# Designing a minibinder against BrxF

A methionine stands out on one helix of the target, BREX-3 system P-loop-containing protein BrxF from Bacillota. Its flexible, nonpolar side chain lies among leucines, a serine and a glutamate, at the site addressed by a 63-residue minibinder. All structures and outcomes described here come from computational prediction rather than measurement, so real binding may differ.

Target sequence (possibly a single domain of the protein): MGLTDEITNALMIFSHKFYQLLLIAGDDSHKKSLLLKQIAESGNYAYVNLNLALSERLMMIPSHEHSLFVNQCIDEIINGISAETVIFDHIEILFEKPLNTDPMVLLKNISRHRKLISDWPGIIKDDILIYAKPGHREYVKYPVEVDYTIIDIDQNYKASF

Starting binder: MSKRTKRKNDIAAIAAEVADETGLSFMDVFMRVYGIINFSSESESLEEVEEEIRKKIEEWLAQ

Folding the sequences together gives this model.
């Protein structure tokens, strides 16, 4: 099954899973952003640059208190959107250690109540979602789960519908 | 999405790229270049904006 067909299928079925979450993984961030913007233009979607939207809210808060308000800031972003489905692009800020949040748990929690398509700022290898901040040796791994949907633009992972 | 919002998103993506290259957090870069992200003239190309961002971050790191 080609990538276009996988995307089409994922868009039809992701909202029926326990987590109404579609993750877009792969190494080429530009390609992922173009894809997400194309999806946003095709229907009742709202495109959000999360790095930007979250930073704008956190800058009004003292930096030592950011971890206390991350979830509230996220709720404010989501509640300000009337579109049926939210698209998150550029989510690297969620991985910043001072925020003290688990990005996968955060995305899952949103997706229980709102249709969410999100960039994953990393790759999938051996059924593991991986993110590493450039220039750092630390990285985050999440085993792939069947309770949400993933498309790998590098096609190293075959989507399960 | 408006042209203004699209441009702002594009500039924020450049700021994220600079953060990755320098090993700085996105929030640290954002705080230093927020004025560029929000008030850059549409007559400036994204390449010119990128140069402004890089110059500002280089100056900050040299302190």
């Amino acid at each position: 099954m080609g990538l276009t067909d996988e995307i089409t299928n994922a868009l039809m079925i992701f909202s029926h899973k326990f987590y109404q979450l579609l993750l877009i993984a792969g190494d080429d961030s530009h390609k992922k952003s173009l894809l997400l913007k194309q999806i946003a233009e095709s229907g009742n979607y709202a495109y959000v640059n999360l790095n930007l939207a979250l930073s704008e809210r956190l800058m009004m808060i003292p930096s030592h208190e950011h971890s206390l308000f991350v979830n509230q800031c996220i709720d404010e972003i989501i509640n300000g959107i009337s579109a049926e489905t939210v698209i998150f692009d550029h989510i690297e800020i969620l991985f910043e250690k001072p925020l003290n949040t688990d990005p996968m748990v955060l995305l899952k929690n949103i997706s229980r109540h709102r249709k969410l398509i999100s960039d994953w700022p990393g790759i999938i290898k051996d059924d593991i979602l991986i993110y590493a901040k450039p220039g750092h040796r630390e990285y985050v791994k999440y085993p792939v789960e069947v309770d949400y949907t993933i498309i790998d633009i590098d096609q190293n992972y075959k989507a399960s519908f | 999405m408006s042209k203004r919002t699209k441009r702002k998103n594009d500039i924020a993506a450049i700021a994220a790229e600079v953060a990755d290259e320098t090993g700085l957090s996105f929030m640290d870069v954002f705080m230093r270049v927020y004025g560029i992200i929000n008030f850059s003239s549409e007559s400036e190309s994204l390449e010119e904006v990128e140069e402004e961002i890089r110059k500002k971050i280089e100056e900050w790191l040299a302190q």

That methionine is the target's Met59. The binder's second helix meets it through Met27, Phe30, Met31 and Tyr34, while Phe26 rests against the target's Asn51 and Ser55. On the binder's first helix, Lys8 and Ala12 touch the target's Leu52, Asn9 touches Asn49, and Lys8 and Asp10 form salt bridges to Glu56 and Lys37, respectively.

Each candidate is built from the best design so far and compared with it. All mutations are in the binder.

## Asn9Arg/Gly23Leu

If Asn9Arg/Gly23Leu is applied to the binder, predicted binding goes down sharply. Asn9 originally lies against Asn49 on a target strand, and Gly23, in the loop between the binder's first two helices, grazes the target's His136. The candidate has no reliably modelled position on the target. Arginine may be too long for its site, or the loop may need glycine's backbone freedom, but the pair cannot separate these possibilities. Neither mutation is kept.

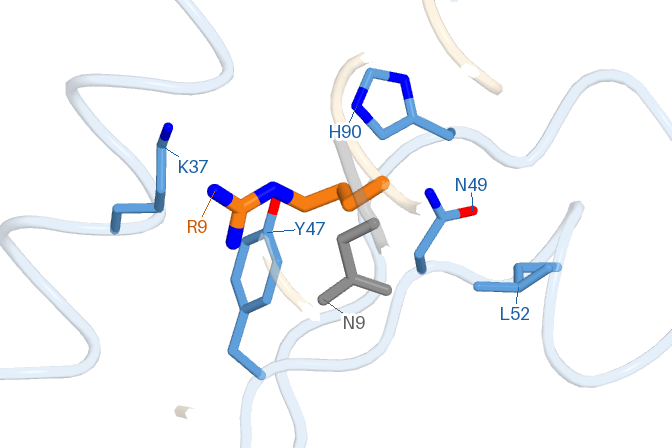
Asn9Arg near the target's Tyr47, Asn49 and Leu52, with the old side chain in gray, the new one in orange and target residues in blue. Dashes in these pictures mark polar contacts in a single prediction; a bond that most other predictions lack is treated as absent in the text.

## Ile37Met

It is through Ile37Met that the binder is next modified, and its computed affinity falls. Either side chain at this second-helix position only brushes the target's Leu52. Elsewhere, the binder's Met27 leaves the target's Leu58 and Met59 and picks up Ile93, while the binder's Ser25 gains a hydrogen bond to Glu96. The cost may therefore be indirect, arising from a shift in how the helix sits. Ile37 stays.

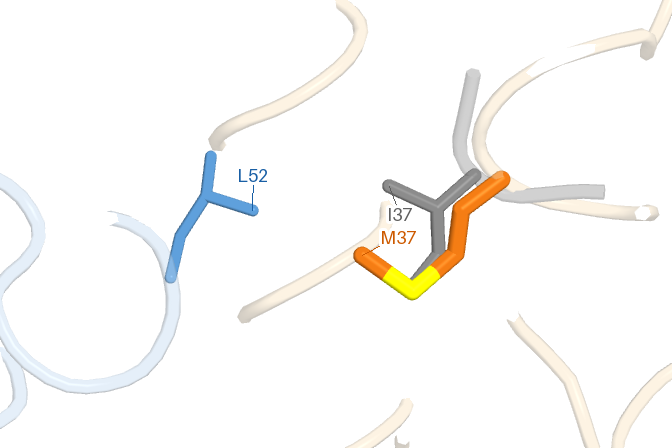
Ile37Met beside the target's Leu52.

## Phe26Leu

A change is made near the start of the second helix: Phe26Leu. The predicted outcome for binding is essentially no change. Leucine preserves the contact with the target's Asn51 and the backbone hydrogen bond to Glu96, and trades Ser55 for packing against Glu92, Ile93 and Glu96. The binder's loop gains hydrogen bonds, but Met27 and Phe30 lose touch with the target's Met59. Gains and losses seem to cancel, suggesting that a nonaromatic hydrophobic residue can serve here. With no advantage to leucine, Phe26 is retained.

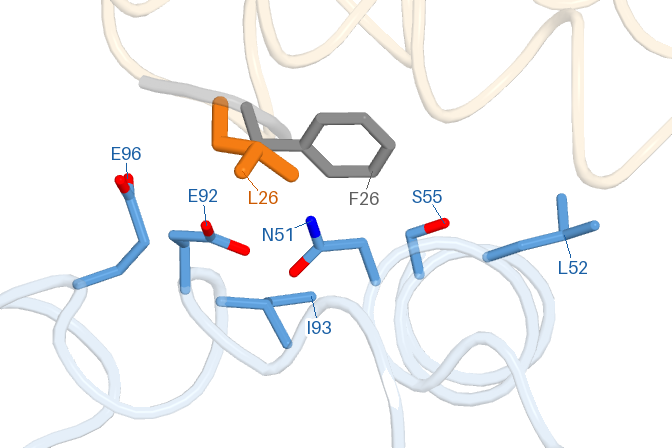
Phe26Leu among the target's Asn51, Ser55, Glu92, Ile93 and Glu96.

## Phe26Arg

The Phe26Arg mutation severely compromises predicted affinity for the target. The ring that rested on the target's Asn51 and Ser55 is gone, and no dependable binding arrangement emerges. The target's nearby Glu92 and Glu96 might look like partners for arginine, but a charged group is costly to bury unless its partners are well placed. Since leucine is tolerated, the position probably calls for nonpolar packing. Arginine is rejected.

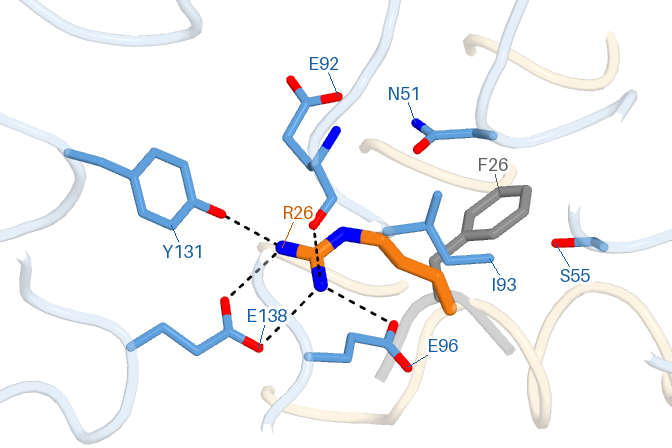
Phe26Arg near the target's Asn51, Ser55, Glu92 and Glu96.

## Asp20Glu/Phe30Glu

What Asp20Glu/Phe30Glu does to modelled binding is weaken it greatly. Beforehand, Asp20 on the first helix touches the target's Pro134, and Phe30 covers Ser55, Glu56 and Met59. Afterward, the binder's placement is uncertain. The first mutation only lengthens an acidic side chain, whereas the second replaces a ring with a negative charge beside the target's own Glu56. That makes Phe30Glu the likelier cause, though it is not tested alone. The pair is dropped.

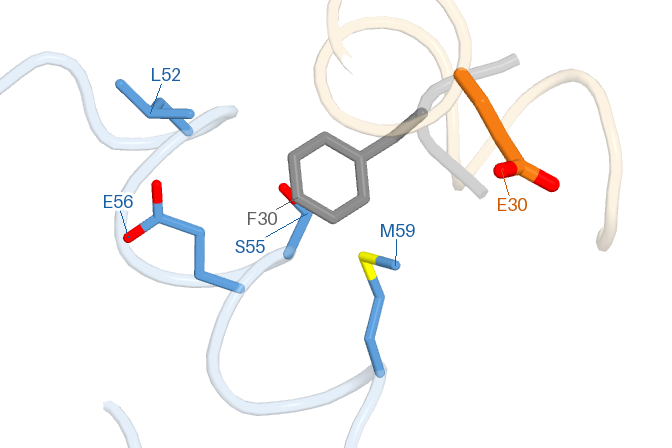
Phe30Glu facing the target's Leu52, Ser55, Glu56 and Met59.

## Asn9Leu/Tyr34Leu

If the binder receives Asn9Leu/Tyr34Leu, its expected binding drops steeply. Asn9 had met the target's Asn49 and Tyr34 had met Met59, but the new complex is too uncertain for contacts to be read. Leucine resembles asparagine in size without its polar amide, and it has less reach than tyrosine. Either difference could matter, and neither mutation is carried forward.

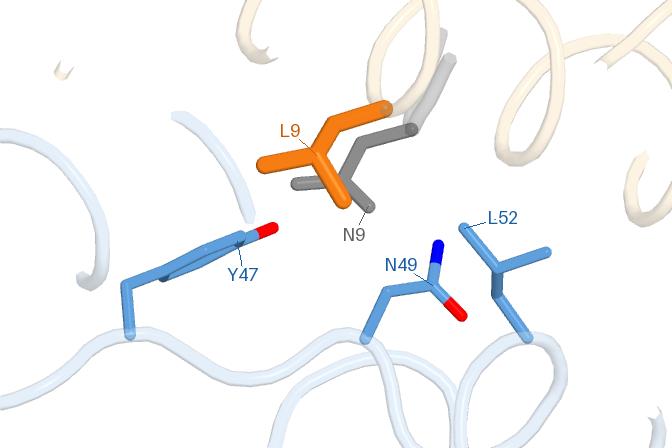
Asn9Leu beside the target's Tyr47, Asn49 and Leu52.

## Asn9Tyr/Phe26Gln

With Asn9Tyr/Phe26Gln, the binder's predicted affinity falls a long way. No trustworthy arrangement replaces the one in which Asn9 meets the target's Asn49 and Phe26 meets Asn51 and Ser55. A polar glutamine would conflict with the apparent nonpolar preference at position 26, and a bulky tyrosine could crowd position 9. The effects cannot be apportioned, and the starting binder remains the best design so far.

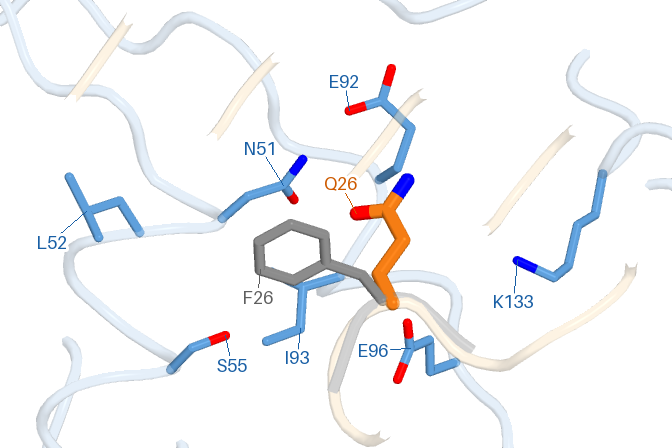
Phe26Gln, with the candidate overlaid on the earlier binding arrangement, near the target's Asn51, Ser55 and Glu96.

## Lys8Arg

A change is made to the first helix: Lys8Arg. The predicted outcome for binding is a large improvement. Like lysine, arginine lies against the target's Leu52 and forms a salt bridge with Glu56, so the contacts alone do not explain the gain. Its flat guanidinium group can donate paired hydrogen bonds to a carboxylate, which may make the same bridge more secure. This candidate becomes the best design so far.

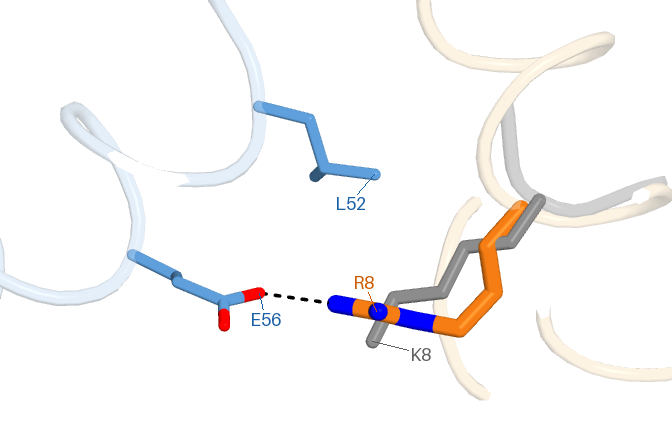
Lys8Arg with the target's Leu52 and Glu56.

## Met27Ile

The Met27Ile mutation heavily compromises computed affinity. In the Arg8 design, Met27 lies along the target's Ser55, Leu58 and Met59, with a backbone hydrogen bond to Glu96. Isoleucine gives these up and touches His66 and Ile93 instead, and the binder's Phe30 also loses Met59. New hydrogen bonds from Ser25 to the target's Glu96 and from Tyr34 to Glu56 do not compensate. Hydrophobicity alone appears insufficient, with methionine's unbranched reach probably fitting better. Met27 stays.

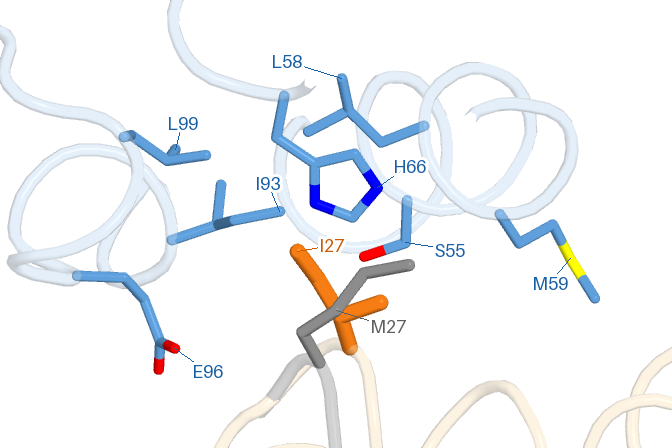
Met27Ile among the target's Ser55, Leu58, Met59, His66 and Ile93.

## Phe30Gln

What Phe30Gln does to predicted binding is weaken it drastically. Phenylalanine spans the target's Ser55, Glu56 and Met59, whereas the glutamine candidate cannot be placed with confidence. This single mutation is informative because it adds no charge. Losing the broad nonpolar ring for a polar amide seems to be enough, even without repulsion from Glu56. Phe30 is kept.

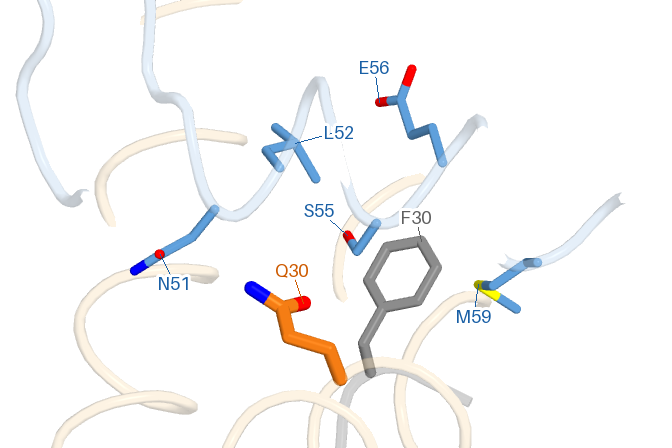
Phe30Gln facing the target's Leu52, Ser55, Glu56 and Met59.

## Phe26Arg/Phe30Met

If Phe26Arg/Phe30Met is introduced, modelled binding goes down. The binder adopts a different orientation, in which neither position reproduces the packing of its phenylalanine on the target helix. Arg26 sits near the like charge of the target's Arg137, and Met30 only skims Glu96. Because the whole binder has moved, this is no evidence that methionine can fill the original site of Phe30. The candidate is set aside.

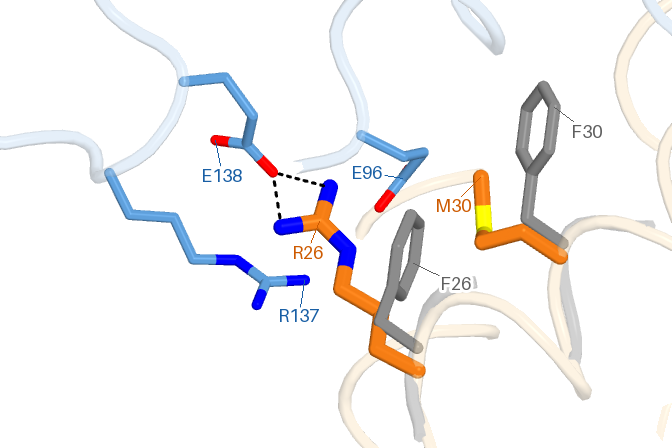
Phe26Arg/Phe30Met near the target's Glu96, Arg137 and Glu138, with the previous binder overlaid on the new arrangement.

## Met27Ser/Phe30Arg

Through Met27Ser/Phe30Arg, the binder's expected affinity falls sharply. Both original side chains cover the target's Ser55 and Met59, and without them no convincing complex is found. Serine is probably too short to replace methionine, and arginine brings charge to a place held by a nonpolar ring. Any attraction to the target's Glu56 evidently fails to rescue the pair, which is discarded.

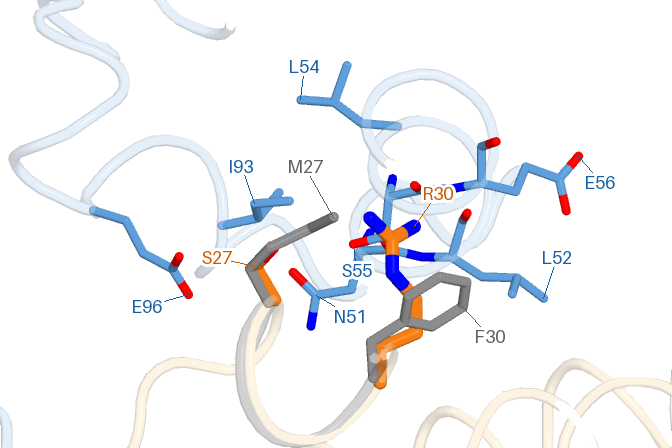
Met27Ser/Phe30Arg, overlaid on the earlier binding arrangement, near the target's Leu52, Ser55, Glu56 and Glu96.

## Met31Asp

A change is made to the second helix: Met31Asp. The computed outcome for binding is a decline. Met31 nestles against the target's Met59, but aspartate hardly reaches it, and a new contact between the binder's Met27 and the target's Ile93 does not make up the difference. A short, charged side chain is plausibly a poor partner for methionine. Met31 remains.

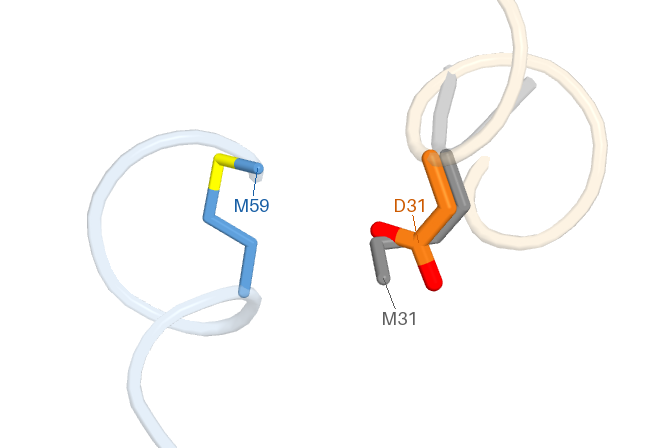
Met31Asp beside the target's Met59.

## Asp20Glu/Tyr34Lys

The Asp20Glu/Tyr34Lys pair boosts predicted affinity for the target. In the Arg8 design, Asp20 has no consistent target contact, and glutamate just reaches Pro134. Lys34 only brushes the target's Met59, where tyrosine had packed against it. These contacts do not explain the gain. Glutamate generally suits helices better than aspartate, and lysine suits an exposed edge, but neither mutation can be credited separately. Both join Arg8 in the best design so far.

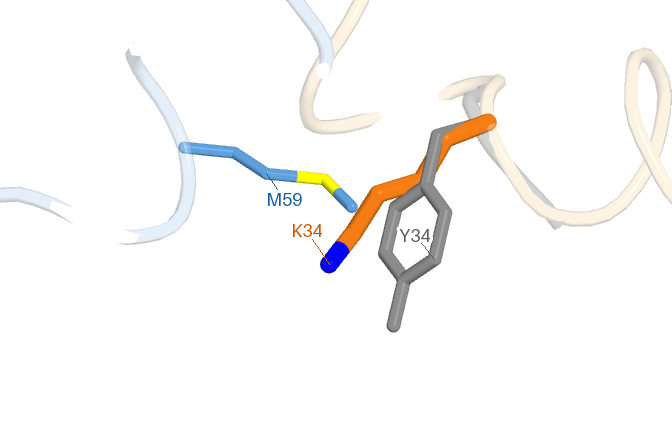
Tyr34Lys beside the target's Met59.

## Asn9Gln/Phe30Val

What Asn9Gln/Phe30Val does to modelled binding is weaken it greatly. Gln9 touches the target's Asn49 and Leu52, but the backbone hydrogen bond from position 9 to Asn49 is lost. Val30 retains only Met59, where phenylalanine also covered Leu52, Ser55 and Glu56. The binder's Met1 loses the target's Tyr47, and Asp10 loses its bridge to Lys37, despite some gains around Arg8, Ser25 and Phe26. Both helices seem less well seated, and neither mutation is kept.

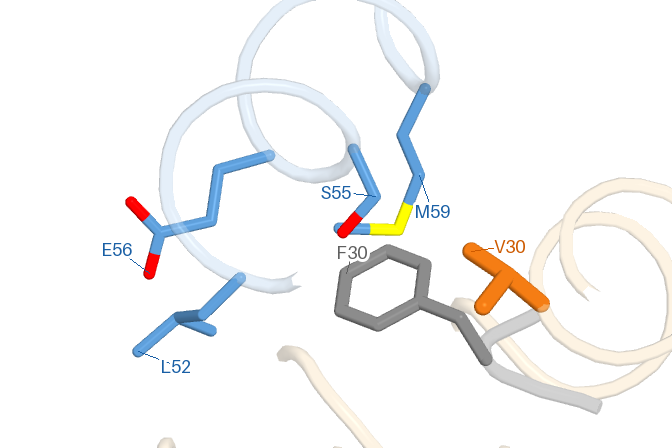
Phe30Val facing the target's Leu52, Ser55, Glu56 and Met59.

## Glu20Tyr/Phe26Leu

If Glu20Tyr/Phe26Leu is applied, predicted binding goes down. Tyr20 exchanges a light touch on the target's Pro134 for packing on Ala132 and His136. Leu26 leaves Asn51 and Ser55 for Glu92, Ile93 and Glu96, and the binder's loop gains backbone hydrogen bonds to Arg137. Meanwhile, Met27 loses the target's Met59 and Asn9 loses its hydrogen bond to Asn49. Peripheral contacts may be coming at the expense of central ones. Leucine alone was neutral in the starting binder, which casts suspicion on tyrosine without isolating it. The pair is not retained.

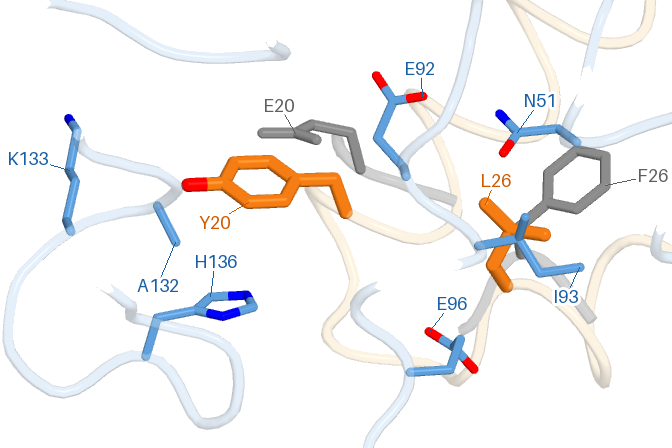
Glu20Tyr/Phe26Leu near the target's Glu92, Ile93, Glu96, Ala132 and His136.

## Arg8Tyr/Met31Trp

The Arg8Tyr/Met31Trp pair severely compromises expected affinity. Arg8 had contacted the target's Leu52 and Glu56, and Met31 its Met59, but this candidate has no reliable placement. Tyrosine cannot form the salt bridge, and tryptophan may be too bulky beside Met59. Either could be responsible, and both are dropped.

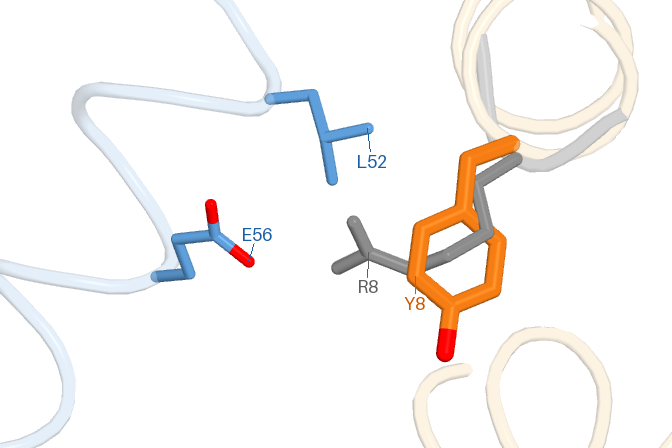
Arg8Tyr, overlaid on the earlier binding arrangement, with the target's Leu52 and Glu56.

## The final design

The best design overall is Lys8Arg/Asp20Glu/Tyr34Lys. Its interface is modelled with confidence, and it is predicted to bind far better than the starting binder.

Final binder: MSKRTKRRNDIAAIAAEVAEETGLSFMDVFMRVKGIINFSSESESLEEVEEEIRKKIEEWLAQ

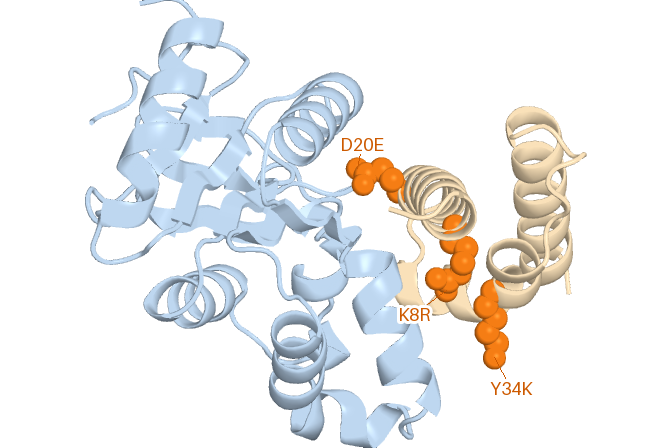
The final complex, with the target in pale blue, the binder in pale orange and the side chains changed from the start as orange spheres.

## What this target wants from a binder

The predictions favor nonpolar cover along the target helix that carries Leu52, Ser55, Leu58 and Met59. On the binder, that means a broad ring at position 30, long and flexible methionines at 27 and 31, and phenylalanine at 26, where leucine also serves in the starting design. Polar or charged replacements fare poorly at these positions, as does isoleucine at 27.

On the binder's first helix, the predictions favor arginine at position 8, lying against the target's Leu52 and pairing with Glu56. The final design also keeps Asp10 paired with the target's Lys37 and Asn9 against Asn49. Every candidate that replaces Asn9 does much worse, although always with a second mutation. Glu20 and Lys34 are favored as a pair at the margins, and Ile37 is preferred to methionine despite its slight contact. Above all, the predictions argue against giving up packing around the target's Met59 at positions 27, 30 and 31 in exchange for extra contacts at the rim.